# Mutating a minibinder against a DUF433 protein

The target is a DUF433 domain-containing protein from a Haliscomenobacter species, and the sequence here may be just one domain of it.

Target sequence: MLFIALSNNFMDLNKTAMTALQKVEALLSEFTPGERAMLIQKVADGDAQAFLGIEKTLGVCGGSACIIPTRIPVWSLVASKKLGFNDAELLENYPTLRQQDLDNAWNYYLIYQKEIESKMLQNNEA

Starting binder, 70 residues: DQMVEDMLQYLAGAFRHPDFFPPAMIRGRSIEILRRLRREGRTRDARRVRARAERVLPDDPAFLRVIRSI

The two are predicted to dock like this:
Amino acid sequence: MLFIALSNNFMDLNKTAMTALQKVEALLSEFTPGERAMLIQKVADGDAQAFLGIEKTLGVCGGSACIIPTRIPVWSLVASKKLGFNDAELLENYPTLRQQDLDNAWNYYLIYQKEIESKMLQNNEA
Amino acid sequence: DQMVEDMLQYLAGAFRHPDFFPPAMIRGRSIEILRRLRREGRTRDARRVRARAERVLPDDPAFLRVIRSI
Repeated sequence: MLFIALSNNFMDLNKTAMTALQKVEALLSEFTPGERAMLIQKVADGDAQAFLGIEKTLGVCGGSACIIPTRIPVWSLVASKKLGFNDAELLENYPTLRQQDLDNAWNYYLIYQKEIESKMLQNNEA
Repeated sequence: DQMVEDMLQYLAGAFRHPDFFPPAMIRGRSIEILRRLRREGRTRDARRVRARAERVLPDDPAFLRVIRSI
């Protein structure tokens, strides 16, 4: 408990450039339970993003669904699975990824299979 | 064989977008695919894969020696 609390305070004292996510996390303690419920609903209703950890942003990976905060497209991870790599091998070869990132990618692919397969086809044909 | 065609398709995508695929991963798969193509007598496909791997992937003398021997 004490070491965790000290680490959190040290992180706050050493702010340099806060991401948008870090800014939201700092404000969450000020939200009422009702405001948190509204925020969760707004996030769930967001464009093209039904999953945490995946974002489609114009100018990033050509607008392809990518693992946040990396620039690794979901289609490239799916292509790697098709090449025969399992999750453990992917985590070894992509040091910025965690298992949760892969789970998010596979869930995204499950829901948006046609989108991802279309991206792989487009990128393979040249 | 459908599985080989799928592997060739996805490998071609990796060669086109090398920034999204760690080179060590793609080197290992290239070796496996080249060995399969040789076993199946698909020499034209093997030459194409070898040429693309040599052009696209970072220089690795051990890898180059292996794929040239297949």

The site is a largely helical surface of the target. It includes the aromatic rings of Trp75, Phe85 and Tyr94, the nonpolar Pro73, Ala79, Leu83 and Leu90, and polar residues such as Glu89, Asn93 and, near the end of the chain, Asn123. The binder meets it with its first two helices and the loop between them.

All structures and outcomes here come from computer prediction, and none has been measured in a lab. Each variant is made from the running best and compared with it, beginning with the starting binder.

1. What does F21L do in the binder's loop? Predicted binding is much weaker. The binder's Phe21 lies against the target's Trp75, Ser76 and Ala79, while the leucine variant has no reliable placement on the target. Leucine is also hydrophobic, so the likely problem is shape: a short, branched side chain cannot offer the broad face of a ring.

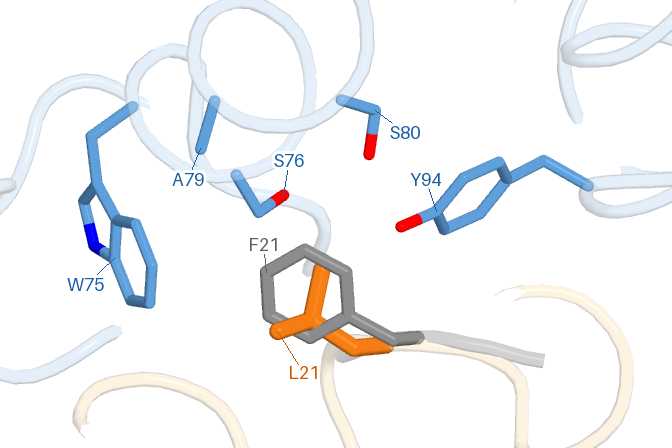
F21L beside the target's Trp75, Ser76 and Ala79, with the old side chain in gray, the new one in orange and target residues in blue. Dashes in these pictures mark polar contacts in a single prediction; the text counts only contacts that most of the models share.

2. How does the loop take H17F+F21Y? The pair brings a large predicted loss, and the binder's position becomes uncertain. Its His17 rests on the target's Trp75 and hydrogen bonds to Asn123, a bond that a phenylalanine side chain cannot make. Tyr21 keeps a ring but adds a hydroxyl that may need a partner. Either mutation could be responsible.

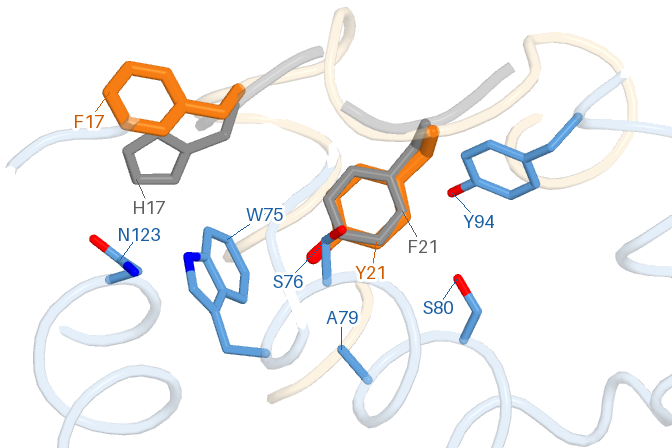
H17F+F21Y laid onto the earlier design's pose, near the target's Trp75, Ser76 and Asn123.

3. What comes of L11M+M25F, in the first and second helices? Predicted affinity is far lower, with no dependable bound structure. The binder's Leu11 only grazes the target's Leu83, but Met25 fits among Phe85, Leu90, Asn93 and Tyr94. A rigid ring may not follow that contour as flexible methionine does, though Met11 could share the blame.

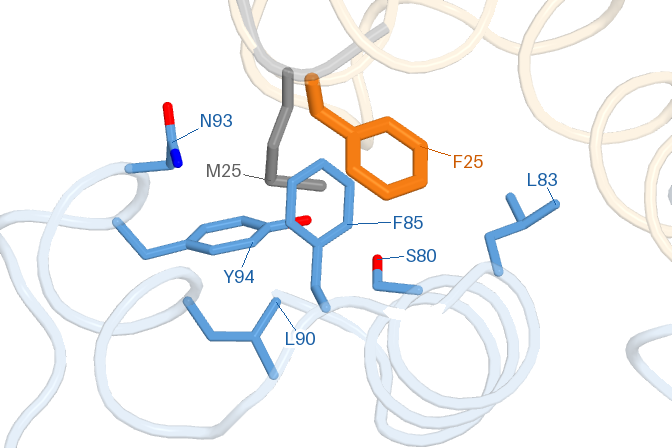
M25F near the target's Phe85, Leu90, Asn93 and Tyr94.

4. What happens with F20V in the loop? The modelled interaction gets weaker. The binder's Phe20 covers the target's Pro73 and Trp75, and its backbone hydrogen bonds to Tyr94. Val20 keeps only the Pro73 contact. The smaller side chain seems too short to reach the tryptophan, and the missing backbone bond suggests that the loop also sits differently.

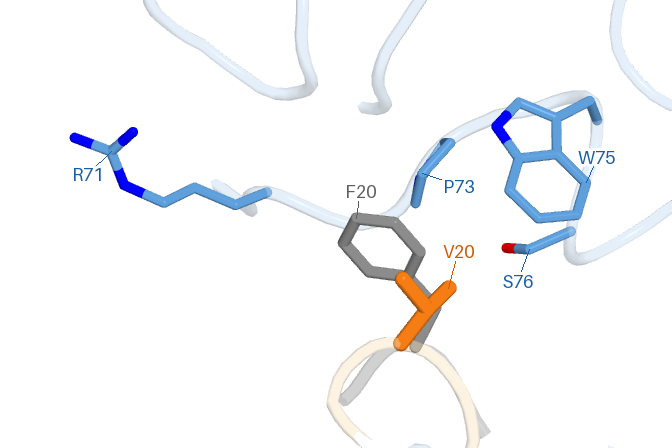
F20V with the target's Arg71, Pro73, Trp75 and Ser76.

5. How does Q9Y+L11E fare in the first helix? It is expected to hurt badly. The binder's Gln9 touches the target's Asn124 and Leu11 lies at the fringe of Leu83, but the variant finds no convincing position. Putting a charge in place of leucine may unsettle the binder's own packing, or tyrosine may crowd the interface. The two effects cannot be separated.

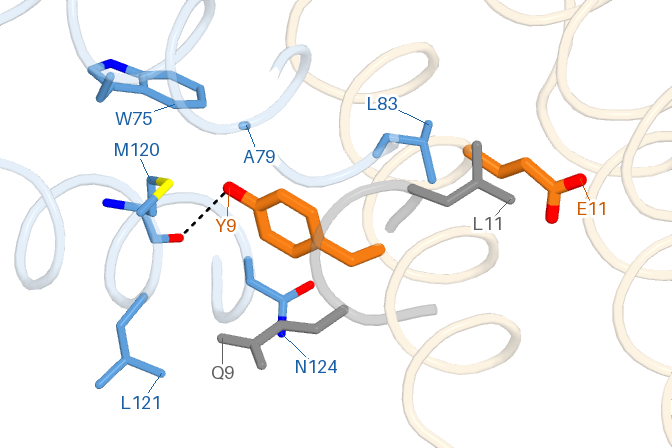
Q9Y+L11E near the target's Leu83, Met120 and Asn124.

6. What about G13Y+R29E, in the first and second helices? Predicted binding drops sharply, leaving no trustworthy pose. The binder's Arg29 lies along the target's Leu83, Gly84 and Phe85 and hydrogen bonds to the backbone of Leu83 and Gly84. Glutamate cannot donate such bonds. Tyr13 also adds considerable bulk where glycine just skims the target's Asn123 and Asn124, so both mutations are suspects.

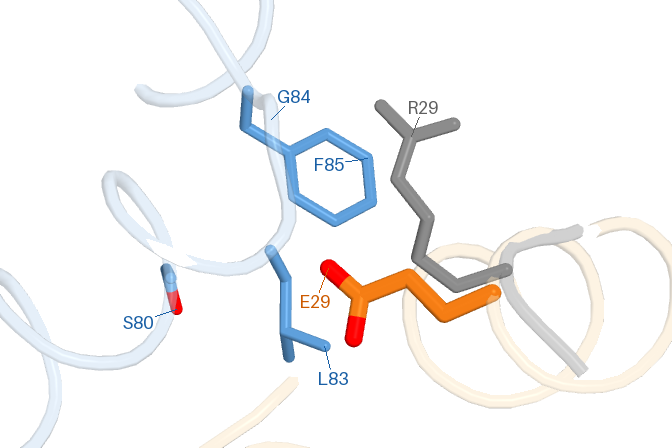
R29E laid onto the earlier design's pose, by the target's Leu83, Gly84 and Phe85.

7. What does M25A+S30G do in the second helix? Predicted affinity is higher, and this variant becomes the running best. The binder's Ala25 still touches the target's Phe85 and Asn93 but no longer reaches Leu90 or Tyr94, and position 30 has no lasting contact as either serine or glycine. Elsewhere, the binder's Met7 meets the target's Leu83, Tyr10 trades Lys82 and Met120 for Ser80 and Phe85, and Phe21 leaves Ala79. The binder seems to settle a little differently, but this variant alone cannot say which mutation helps.

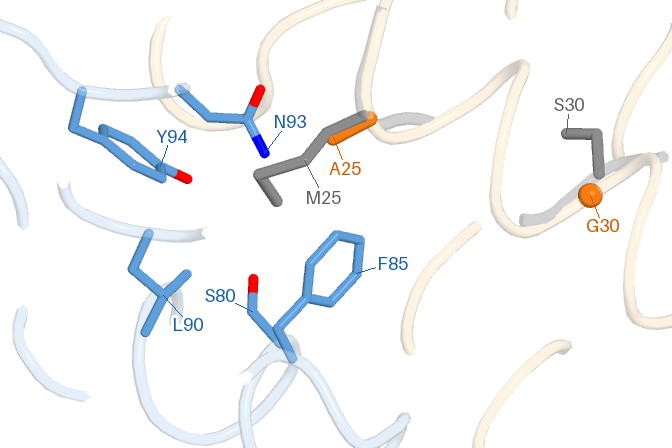
M25A+S30G with the target's Phe85, Leu90, Asn93 and Tyr94.

8. How does the first helix respond to M3L+Y10H? The modelled interaction gets much weaker, and the placement is no longer reliable. The binder's Met3 is marginal to the target's Leu83, whereas Tyr10 spreads across Ala79, Ser80, Leu83 and Phe85. Smaller, more polar histidine plausibly covers this mostly nonpolar patch less well, although it is not tested alone.

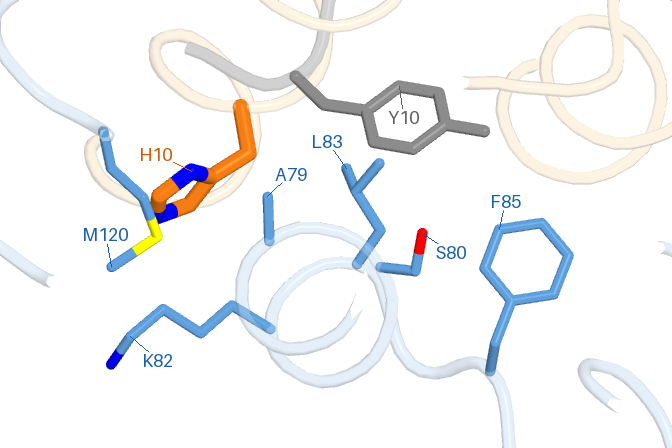
Y10H near the target's Ala79, Ser80, Leu83 and Phe85.

9. Where does D6N+R16Y, also in the first helix, lead? It leads to a large predicted loss, without a clear binding position. The binder's Asp6 sits at the edge of the target's Lys82 and Leu83, and Arg16 now leans on Asn123. Asparagine may give up an attraction to the lysine, while tyrosine replaces a flexible, charged side chain with a stiff ring. Neither explanation is isolated.

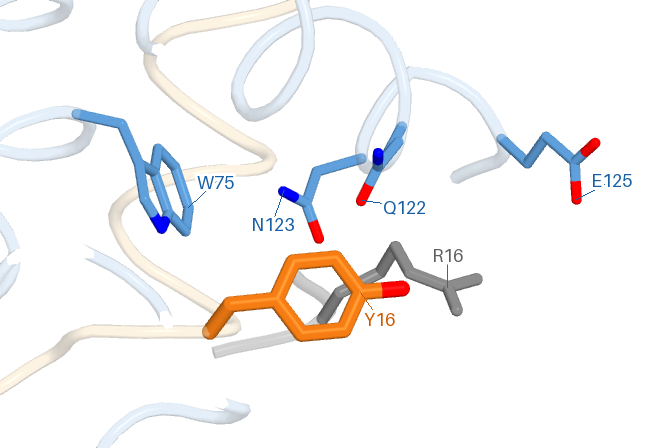
R16Y laid onto the earlier design's pose, near the target's Trp75, Asn123 and Glu125.

10. What is the effect of A12Y in the first helix? Predicted binding is far weaker. The binder's Ala12 sits against the target's Asn124, and with tyrosine there the complex cannot be modelled with confidence. A methyl group is already enough to make contact, so there may be little room for a ring.

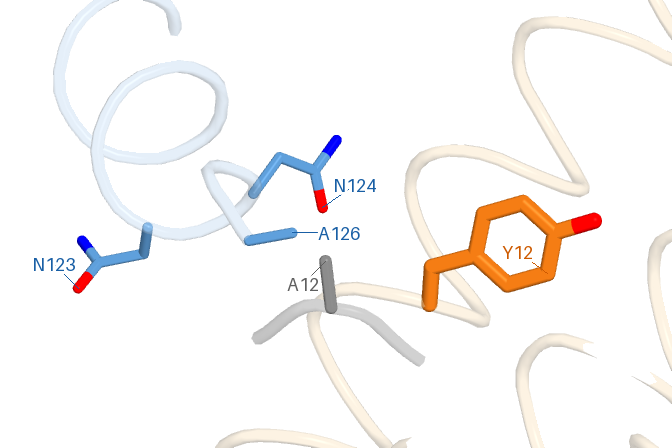
A12Y beside the target's Asn123, Asn124 and Ala126.

11. What does R29I do in the second helix? Predicted affinity falls steeply. In the running best, Arg29 lies on the target's Leu83 and Phe85, hydrogen bonds to the Leu83 backbone and forms a salt bridge with Glu89. Ile29 touches Phe85 and Asn93 and makes neither polar link. The binder also shifts: its Tyr10 takes up a hydrogen bond to the target's Tyr94, while the Phe20 backbone switches from Tyr94 to Ser76. Arginine's charged tip appears to help hold the whole arrangement in place.

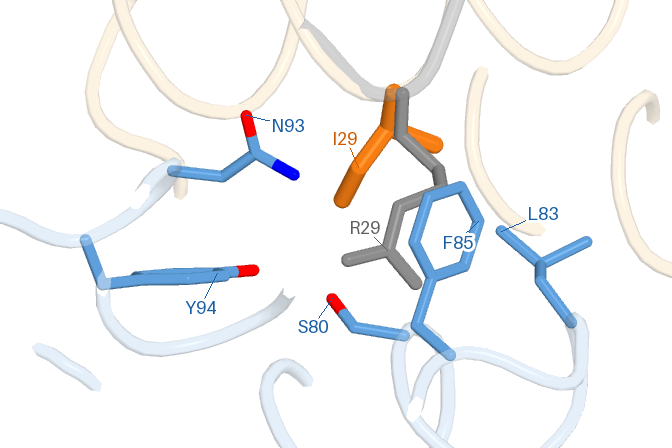
R29I with the old binder laid onto the new pose, near the target's Leu83, Phe85 and Asn93.

12. How does G13A fare in the first helix? Predicted binding is essentially unchanged, so the running best keeps its glycine. Gly13 only brushes the target's Trp75 and Asn123. Ala13 makes firmer contact with Trp75, but the binder's Tyr10 loses Ala79. There seems to be room for a methyl group, with no net benefit.

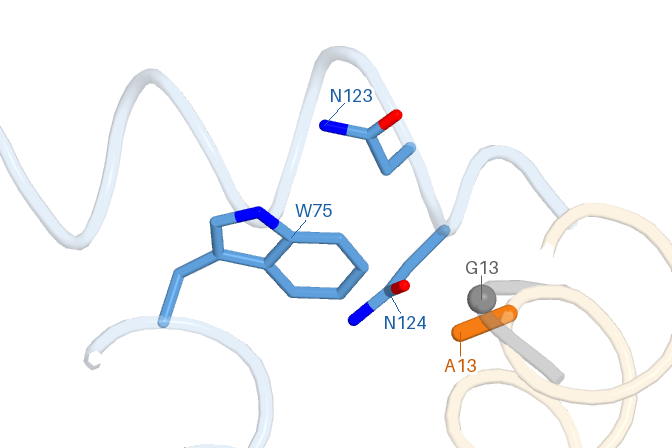
G13A with the target's Trp75, Asn123 and Asn124.

13. What follows from R16N+R29Y, in the first and second helices? The modelled interaction weakens greatly. The binder's Asn16 hydrogen bonds to the backbone of the target's Asn123, and Tyr29 lies against Ser80, Leu83, Phe85 and Leu90. However, Arg29's salt bridge and hydrogen bond are gone, as is the bond from the binder's Phe20 to the target's Tyr94. This resembles R29I and suggests that extra packing cannot replace arginine's polar links, though Asn16 may contribute.

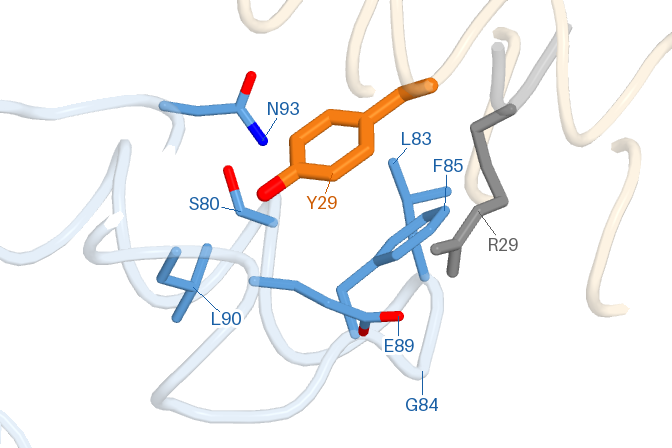
R29Y among the target's Ser80, Leu83, Phe85, Glu89 and Leu90.

14. What happens with M3E, near the start of the binder? It is expected to hurt a great deal, and no credible pose emerges. Met3 has only a glancing contact with the target's Leu83, so the contacts do not explain a loss this large. An effect on the binder's own fold is one possibility.

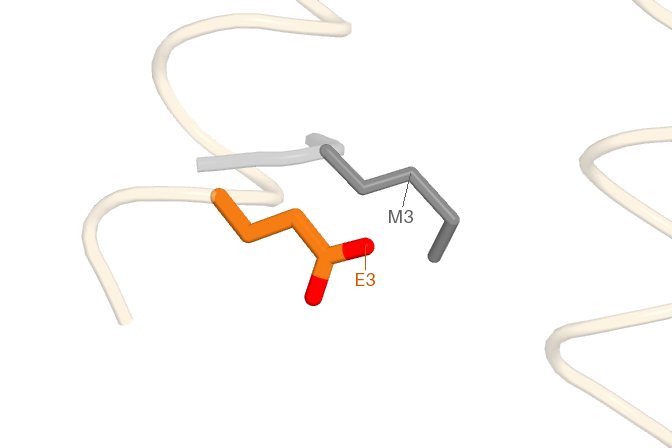
M3E, with no target residue close enough to be drawn.

15. What of R16N+R29W, in the first and second helices? Predicted affinity is much lower, and the binder's location is left in doubt. Asn16 again replaces the arginine beside the target's Asn123. Trp29 is bulky and uncharged, so it cannot keep the salt bridge to the target's Glu89. That fits the earlier results at position 29 without singling out either mutation.

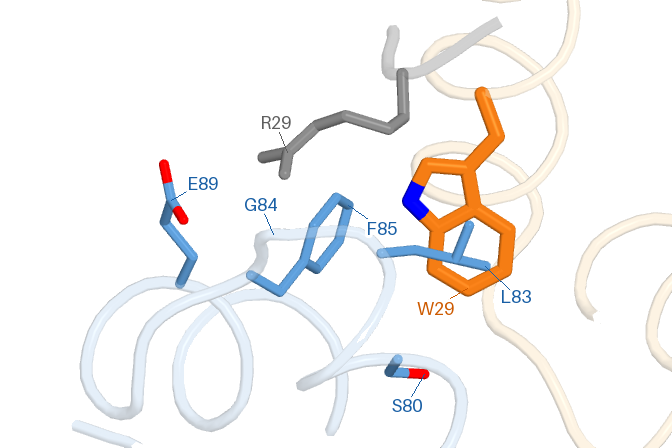
R29W near the target's Leu83, Phe85 and Glu89.

16. How does A12W+R29F turn out in the same helices? The predicted loss is large, with no well-defined complex. Trp12 puts a big ring where alanine meets the target's Asn124, and Phe29 removes the group that binds Glu89 and the Leu83 backbone. Given A12Y and R29I, either might be enough.

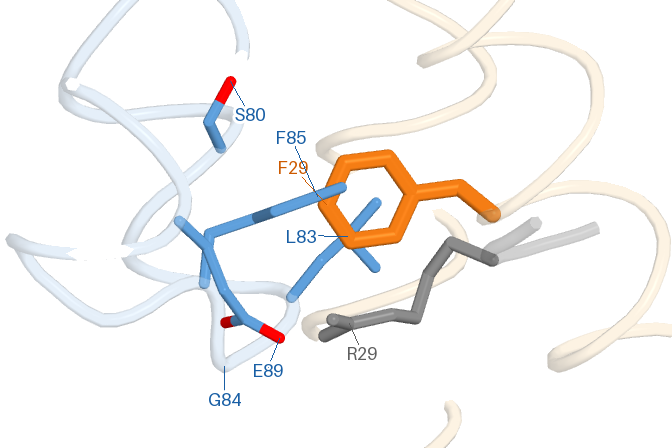
R29F laid onto the earlier design's pose, near the target's Leu83, Phe85 and Glu89.

17. What does R52D do in the third helix? Predicted binding becomes much weaker. Neither Arg52 nor Asp52 holds a consistent contact with the target, yet the first helix moves. The binder's Tyr10 leaves the target's Ala79 and Ser80 for Lys82, Met120 and Asn124, and Gln9 loses Asn124. The charge reversal may disturb the binder's fold or repel the target's acidic end, but direct contacts give no answer.

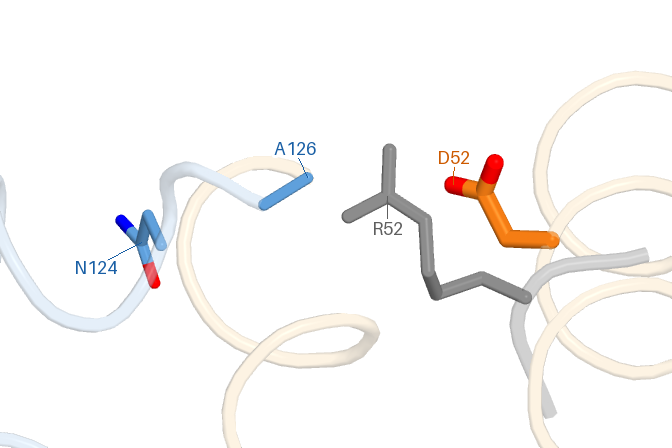
R52D with the target's Asn124 and Ala126.

18. How does R16Y+F20W play out in the first helix and loop? The modelled interaction is far weaker, and the pose is unresolved. The binder's Phe20 here nestles against the target's Cys61, Pro73 and Trp75, with its backbone bonded to Tyr94. Tryptophan may be too large for that space. But Tyr16, replacing the arginine by the target's Asn123, also appears in an earlier predicted loss, so the cause stays open.

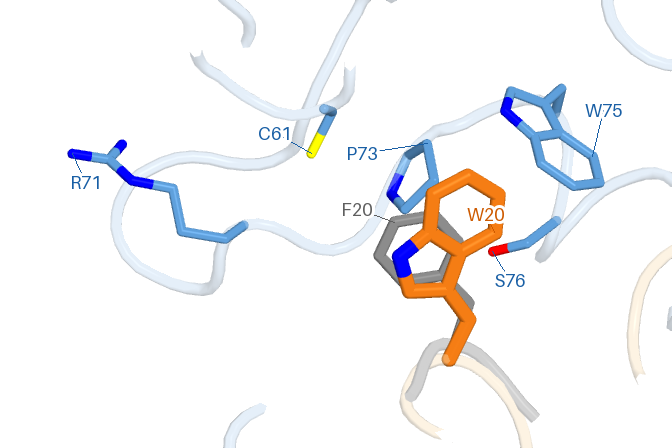
F20W laid onto the earlier design's pose, near the target's Cys61, Pro73 and Trp75.

19. What does A25M do in the second helix? It gives a predicted gain and becomes the running best. Where Ala25 touches only the target's Phe85 and Asn93, Met25 reaches Leu90 and Tyr94 as well, presumably filling space that alanine leaves empty. That seems to outweigh the contacts lost by the binder's Gln9 with the target's Asn124, and by Tyr10 with Phe85.

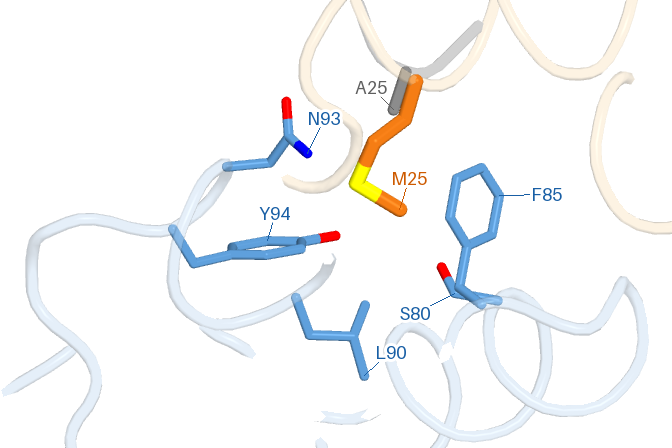
A25M among the target's Phe85, Leu90, Asn93 and Tyr94.

This last variant is the best design overall, with a confidently modelled interface and much stronger predicted binding than the start.

Final binder: DQMVEDMLQYLAGAFRHPDFFPPAMIRGRGIEILRRLRREGRTRDARRVRARAERVLPDDPAFLRVIRSI

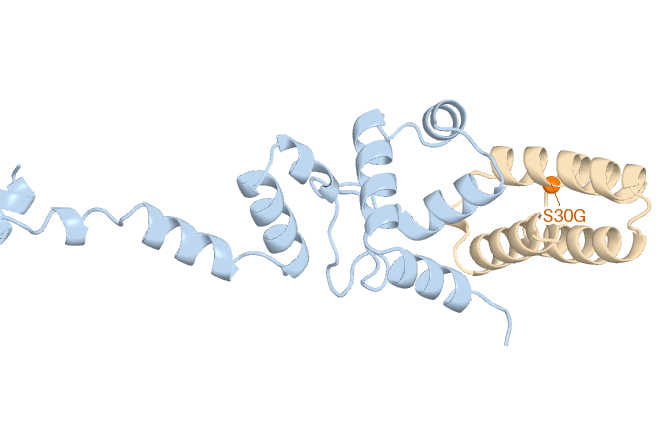
The whole final complex, with the target in pale blue, the binder in pale orange and the position that differs from the start, S30G, marked by orange spheres.

With methionine restored, the only net mutation is S30G, so the predicted gain belongs to it, and M25A appears to have been a handicap. Gly30 does not contact the target. It may let the second helix adjust its fit, since the final model has salt bridges absent at the start, from the binder's Arg29 to the target's Glu89 and from Arg52 to Glu125.

For this target, the predictions favor a binder with an aromatic loop around the target's Trp75: Phe20 rather than valine, and Phe21 rather than leucine. In the second helix they favor long, flexible Met25 among the target's Phe85, Leu90, Asn93 and Tyr94, then Arg29 to bind Glu89 and the Leu83 backbone, then Gly30. The binder's Tyr10 over the target's Leu83, and its His17 bonded to Asn123, also look worth keeping, though each is only mutated as part of a pair.

The predictions favor small side chains at binder positions 12 and 13, with glycine and alanine about equal at 13. They argue against a large ring at 12, against trading the positive charge at 29 for hydrophobic bulk, and against acidic residues at 3 and 52, even though those positions lie at the margins of the interface.